User: This site on a bacterial BrnT family toxin mixes greasy side chains with acidic groups and exposed backbone. How can a nanobody cover the first while satisfying the others?

Target: MEFEWDEEKNTANQRKHQISFEEATEVFCYPTHETVDSRLEYGEERFIVIGRNSKMLILTVVYTEREARIRIISARRANKQEERLYYEYCTQTY

Starting nanobody: EVQLVESGGGVVQPGGSLRLSCAASGFTLSRNNSYWYRQAAGIERELIASINRWDIIMYVDSVKGRFTISRDNSENTMYLQMNSLRAEDTGLYYCATSYYEDWTNRLVWGQGTLVTVSS

Structure prediction before any mutation:
Amino acid sequence: MEFEWDEEKNTANQRKHQISFEEATEVFCYPTHETVDSRLEYGEERFIVIGRNSKMLILTVVYTEREARIRIISARRANKQEERLYYEYCTQTY
Amino acid sequence: EVQLVESGGGVVQPGGSLRLSCAASGFTLSRNNSYWYRQAAGIERELIASINRWDIIMYVDSVKGRFTISRDNSENTMYLQMNSLRAEDTGLYYCATSYYEDWTNRLVWGQGTLVTVSS
């Protein structure tokens, strides 16, 4: 399994959100809260993942699946509501 | 009933090896994301290895090269082969799965298995 992305979009994402797509791949190492992005009527299906990196930063990553690859579309720091959702998800499984 | 059960913990000398098992029931491991955590006394649980539904395998630096995660889909069981064990590897080892088969986003934990590395 490999990650892929458009390098132009990665550069723009870093300028806008101060998060690189390389950094964003870390969320797939840790527990994830995932939903389907059903806003698209036609085209590829996208998924929204809320996860963490090794430094406990909570990220929201949009990606699509292409056979054996995960294509990263965008990545940003989670907002307050998303952070709360993630922490509640991680603690309620006890 | 969705359940994870760890086994294979024990007492071993430094430099020794152990193989932990995590047997799943009520769901299919290969369709979900699975993790090994460990917890030393007085410390929060820490992720050490993962294998997800795309077969992406990740290790934290402290175990890279010594531990190997694997999954046997026919037995619905995940393993952690631990080699070159050190005293600092002592702790409770847990498996966990982010249960995504129907997008419930449920995180399921096992009860833990104790690993003690002592001379």

Reply: It needs nonpolar surface and hydrogen-bonding groups in matching places. All structures and outcomes here are computed, and none is measured. Numbering is sequential along each chain, with no antibody scheme. Each design is compared with the parent, the best so far.

User: What happens with I to L at position 56, S to K at position 98 and W to N at position 103?

Reply: This design is a poorer predicted binder. In the parent, I56 rests on target M1 and F3, S98 hydrogen-bonds to target Y89, and W103 covers target E34, V36 and F47. The variant cannot be placed reliably, and no single replacement can be blamed.

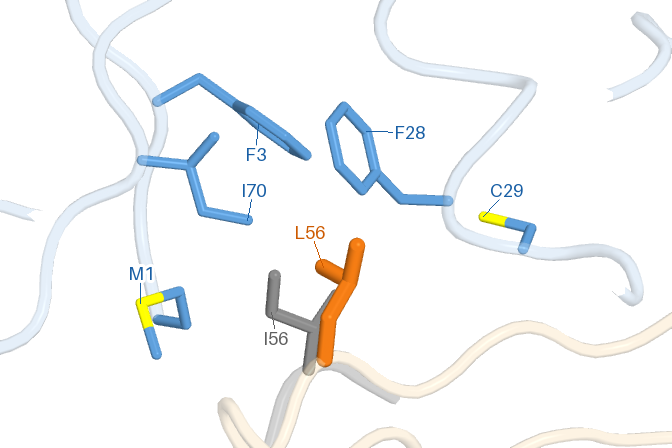
I to L at position 56 near target M1 and F3, with the old side chain gray, the new orange and target residues blue. Throughout, dashed lines are the polar contacts of just the one model drawn; the text goes by what most predictions agree on, which may be fewer bonds.

User: And N to P at position 33, I to L at position 56 and Y to F at position 100?

Reply: Together they are expected to hurt. Binder F100 still meets target E34 but, lacking a hydroxyl, loses the hydrogen bonds to target T32. Binder L56 trades target F3 for C29, and proline makes no lasting contact. Binder R53 and S98 also lose polar links, so the cause is unresolved.

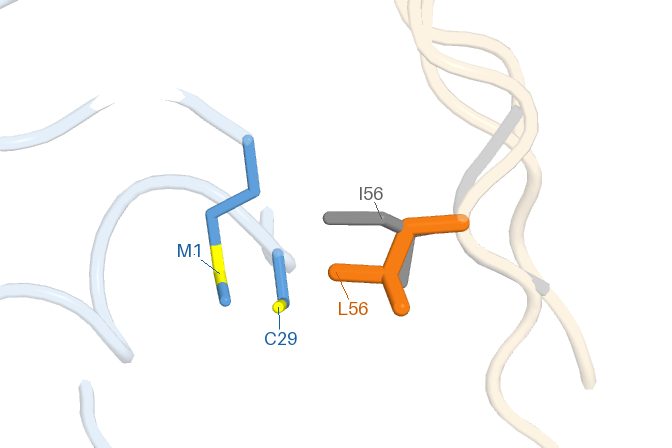
I to L at position 56 beside target M1 and C29, with the parent overlaid on the new pose.

User: What about L to V at position 107?

Reply: It is expected to hurt greatly. Binder L107 lies against Y89 in a target helix. The shorter valine may not reach that ring, though no dependable pose shows this.

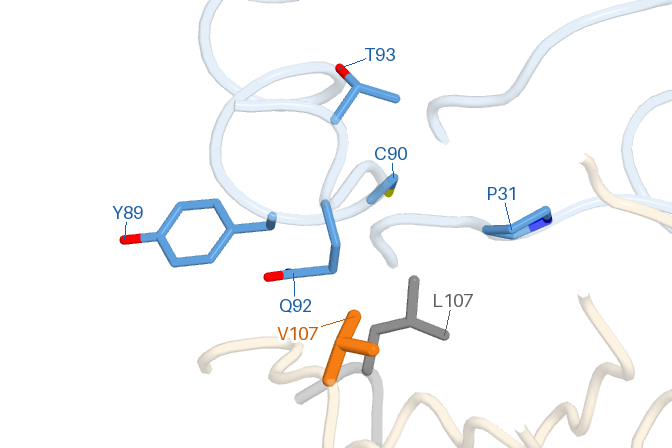
L to V at position 107 near target P31, Y89 and C90.

User: Y to L at position 35, S to T at position 50 and L to Y at position 107?

Reply: That gives a much poorer predicted binder. The parent's Y35 and L107 sit against target P31 and Y89 respectively, while its S50 hydrogen-bonds to the target's C29 backbone. Reshaping them may spoil the fit, but the variant's placement is uncertain.

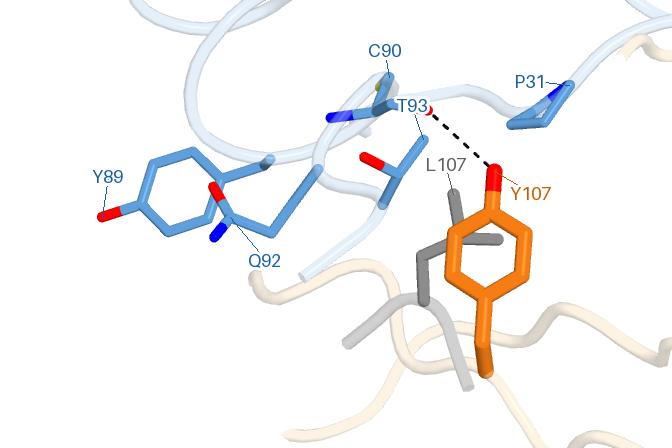
L to Y at position 107 near target P31, Y89 and C90.

User: S to Y at position 98?

Reply: This too is a much poorer predicted binder, with no trustworthy pose. Serine hydrogen-bonds to target Y89, probably in a space too tight for a ring. The earlier design containing lysine here fits that reading.

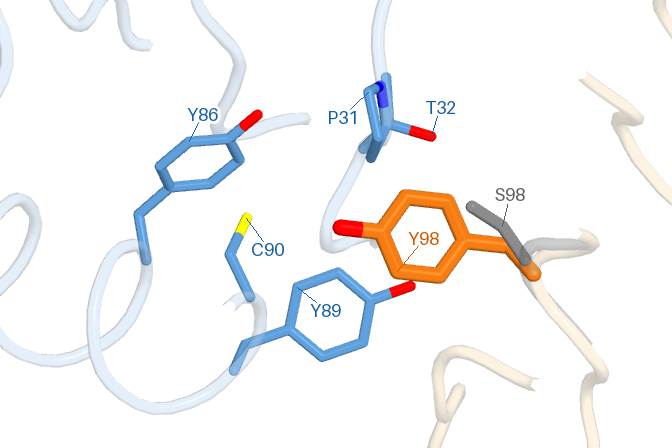
S to Y at position 98 near target T32 and Y89, with the variant overlaid on the parent's pose.

User: D to G at position 102?

Reply: The replacement is expected to help greatly, and this design becomes the parent. Neither residue holds onto the target. Elsewhere, binder Y100 gains a hydrogen bond to target E34 as binder R53 loses its salt bridge there. Glycine may let CDR3 settle against the target strand, or removing a negative charge may suit this acidic site.

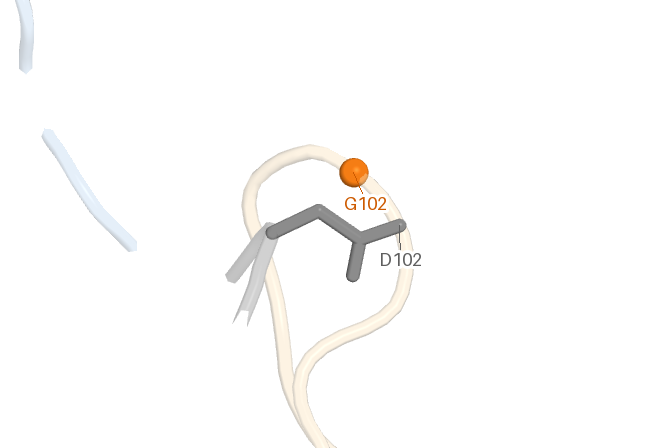
D to G at position 102, with the old binder overlaid on the new pose and no target residue close enough to draw.

User: N to T at position 105?

Reply: It is expected to hurt. Threonine keeps the backbone pairing with target E34 and adds a hydrogen bond to target Y89. However, it gives up asparagine's bond to the target's T32 backbone and its packing against H33 and Y89, apparently the greater cost in this parent.

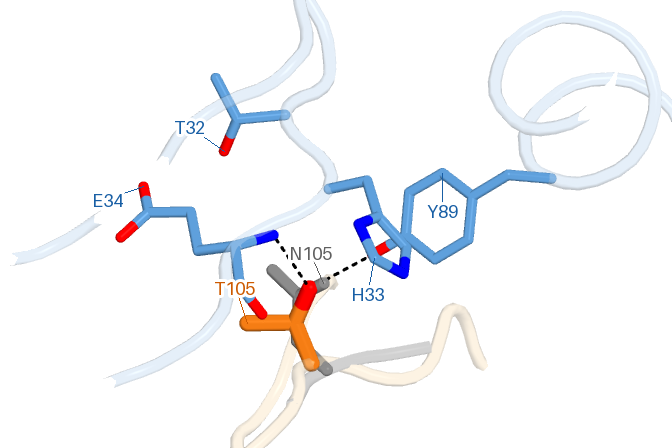
N to T at position 105 among target T32, H33, E34 and Y89.

User: How about N to Y at position 33, Y to F at position 100 and W to S at position 103?

Reply: The result is a poorer predicted binder. Binder Y33 gains a hydrogen bond to target E34 while binder F100 loses one. Binder S103 retains backbone pairing with target V36 but loses tryptophan's cover of target V36 and S38. Binder T104 also sheds hydrogen bonds, and any of these losses could matter.

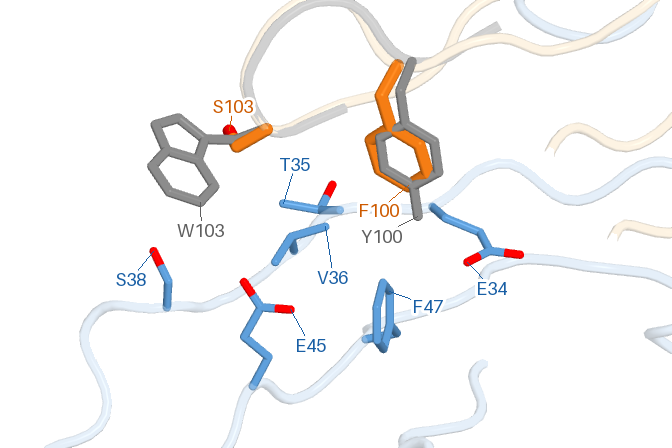
Y to F at position 100 and W to S at position 103 near target E34, V36, S38 and F47.

User: N to M at position 52?

Reply: This design is a better predicted binder and becomes the parent. Asparagine hydrogen-bonds to the backbone of target F28, whereas methionine nestles against that residue. A flexible, nonpolar chain plausibly suits this greasy patch better.

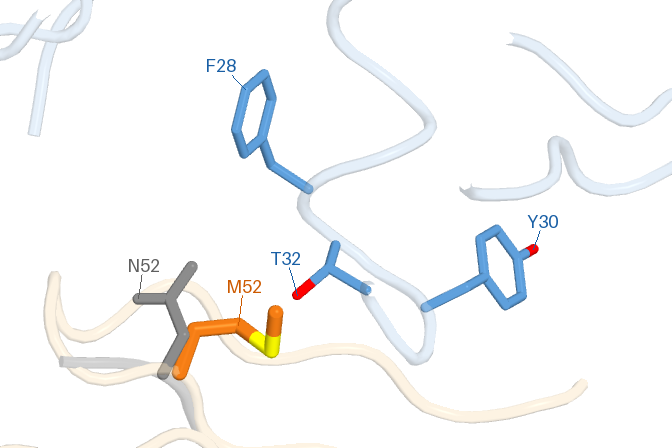
N to M at position 52 near target F28, Y30 and T32.

User: T to I at position 28?

Reply: Predicted binding is essentially unchanged, so the parent stays. Neither side chain at this CDR1 position engages the target consistently.

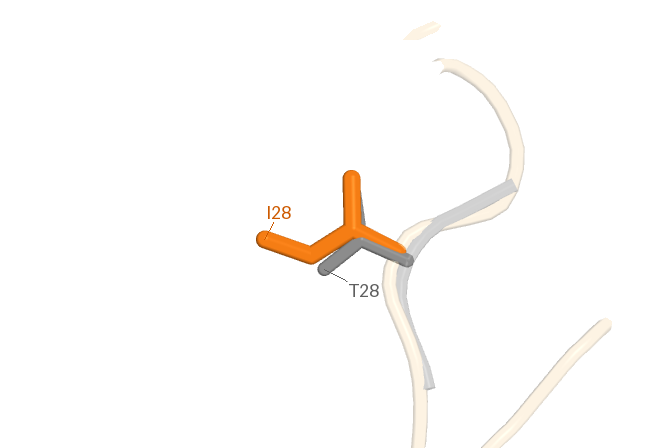
T to I at position 28, with no target residue close enough to draw.

User: R to L at position 106?

Reply: It is expected to hurt. Arginine only grazes target Y89, and leucine only grazes target Y89 and Q92, so the contacts do not explain the decline.

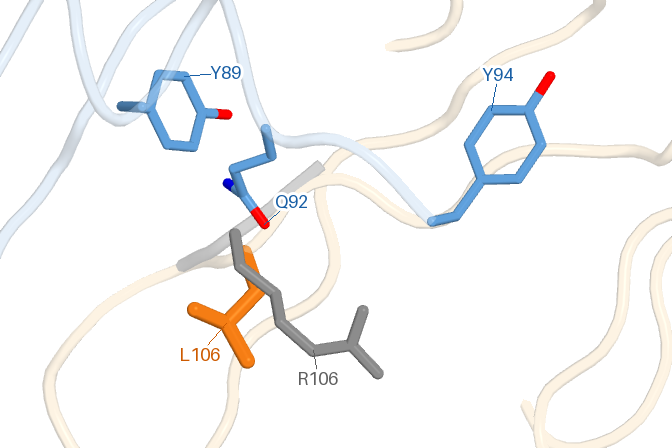
R to L at position 106 near target Y89, Q92 and Y94.

User: L to M at position 107?

Reply: It is expected to be about neutral, and leucine stays. Methionine keeps contact with target Y89 while exchanging C90 for P31. Given the valine result, nonpolar reach seems important here.

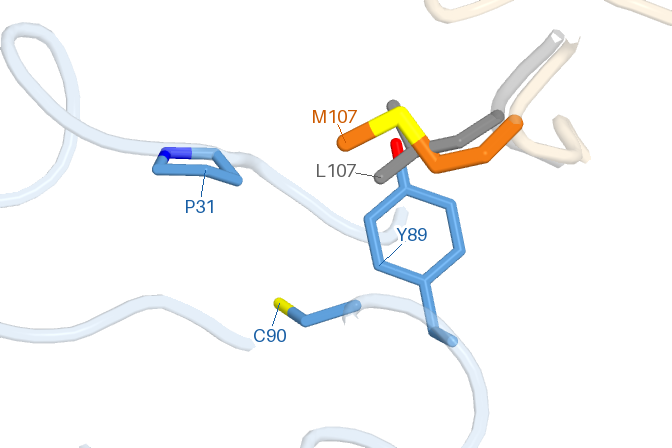
L to M at position 107 beside target P31, Y89 and C90.

User: What of Y to L at position 99, Y to W at position 100 and N to T at position 105?

Reply: This is a better predicted binder, and all three carry forward. Binder W100 gives up tyrosine's hydrogen bond to target E34 but spreads across target E34, T35, V36 and F47. Binder T105 bonds to target E34 and Y89, binder L99 makes no persistent contact, and binder Y35 gains hydrogen bonds to target T32. The broader ring is a plausible contributor, since threonine alone is expected to hurt in an earlier parent, but no design isolates it.

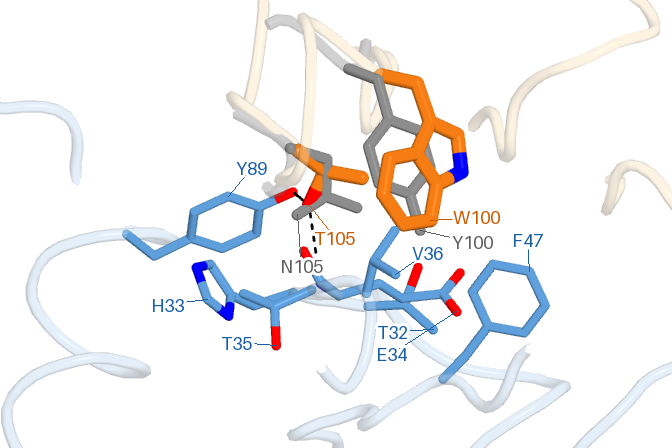
Y to W at position 100 and N to T at position 105 near target E34, V36, F47 and Y89.

User: N to D at position 33, W to R at position 54 and I to M at position 56?

Reply: These are expected to hurt greatly. Binder D33 loses a hydrogen bond to target T32 and puts negative charge near target E34. Binder R54 forms a salt bridge with target E65 but abandons tryptophan's contacts with target M1, F28, Y63 and I70. Binder M56 still covers target M1 and F3. Repulsion and lost packing may both contribute.

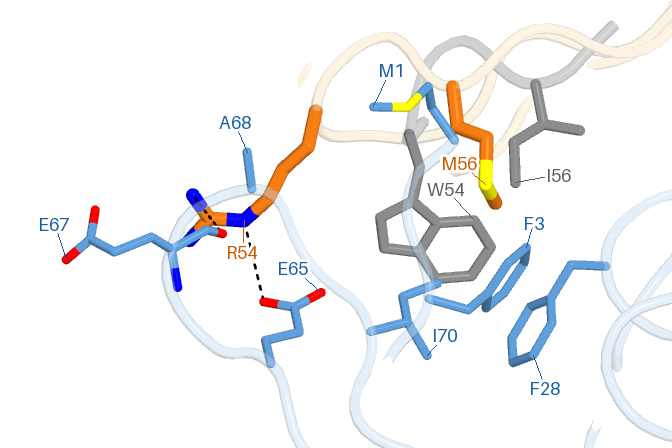
W to R at position 54 and I to M at position 56 near target M1, F3, F28, E65 and I70.

User: Y to V at position 35?

Reply: The design is a much poorer predicted binder. Tyrosine lies against target P31 and hydrogen-bonds to both the backbone and side chain of target T32. Valine merely brushes target C29, presumably lacking both the reach and the hydroxyl. New polar links to target E34 elsewhere do not compensate.

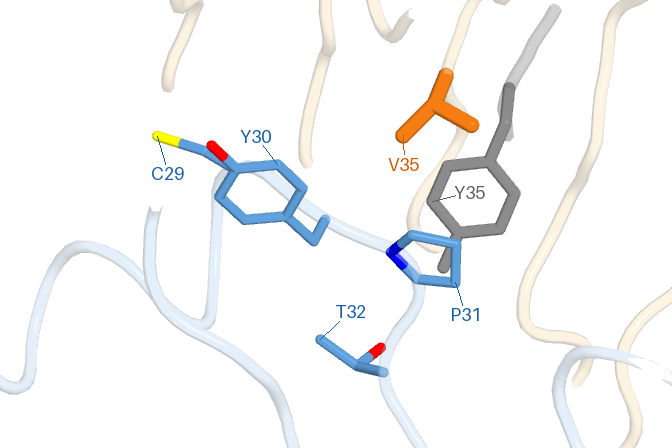
Y to V at position 35 near target C29, P31 and T32.

User: S to I at position 50, W to K at position 54 and M to W at position 58?

Reply: The combination is expected to hurt badly. Binder I50 loses serine's bond to the target's C29 backbone. Binder K54 pairs with target E65 but forfeits tryptophan's nonpolar contacts, and binder W58 trades target Y30 for M1. The nanobody shifts and its Y35 leaves target P31, so the individual effects cannot be separated.

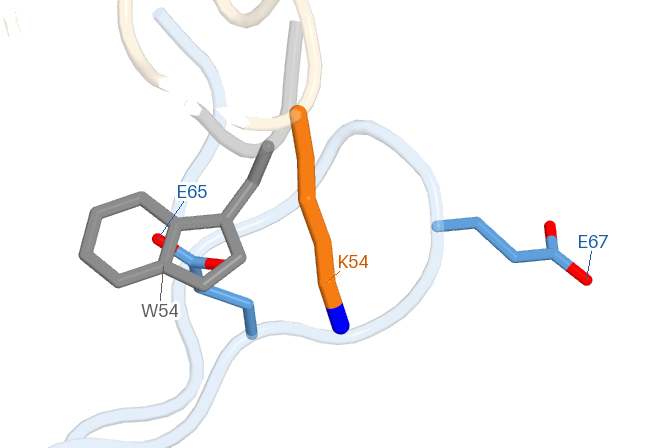
W to K at position 54 near target E65 and E67, with the parent overlaid on the new pose.

User: Which design is best overall?

Reply: The one with M52, L99, W100, G102 and T105, a much better predicted binder than the start, with a confidently modelled interface.

Its sequence: EVQLVESGGGVVQPGGSLRLSCAASGFTLSRNNSYWYRQAAGIERELIASIMRWDIIMYVDSVKGRFTISRDNSENTMYLQMNSLRAEDTGLYYCATSLWEGWTTRLVWGQGTLVTVSS

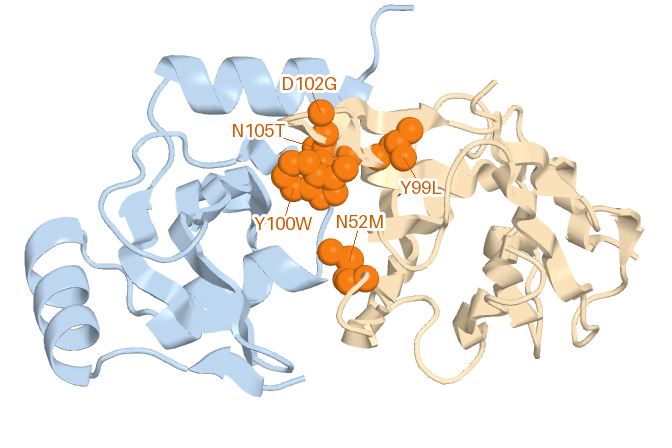
The whole final complex, with the target pale blue, the binder pale orange and side chains differing from the start as orange spheres.

User: What does this target want from a binder?

Reply: The predictions favor nonpolar cover from CDR2, with binder M52, W54, I56 and M58 over the patch around target M1, F3, F28 and C29. At target P31 and T32, they favor the ring and hydroxyl of binder Y35. Small hydrogen-bonding side chains appear to suit binder positions 50 and 98.

In CDR3, they favor glycine at 102 and a nonpolar side chain at 107 long enough to reach target Y89. The best model also lays a broad aromatic ring at 100 over the target strand and pairs the backbones of binder 103 and 105 with target V36 and E34.

They argue against valine at binder 35 or 107 and bulk at 98, and favor arginine over leaf-light contact changes at 106, where leucine fares worse for unclear reasons. Less certainly, because those replacements come in groups, they disfavor an acid at 33 and trading the ring at 54 for a salt bridge.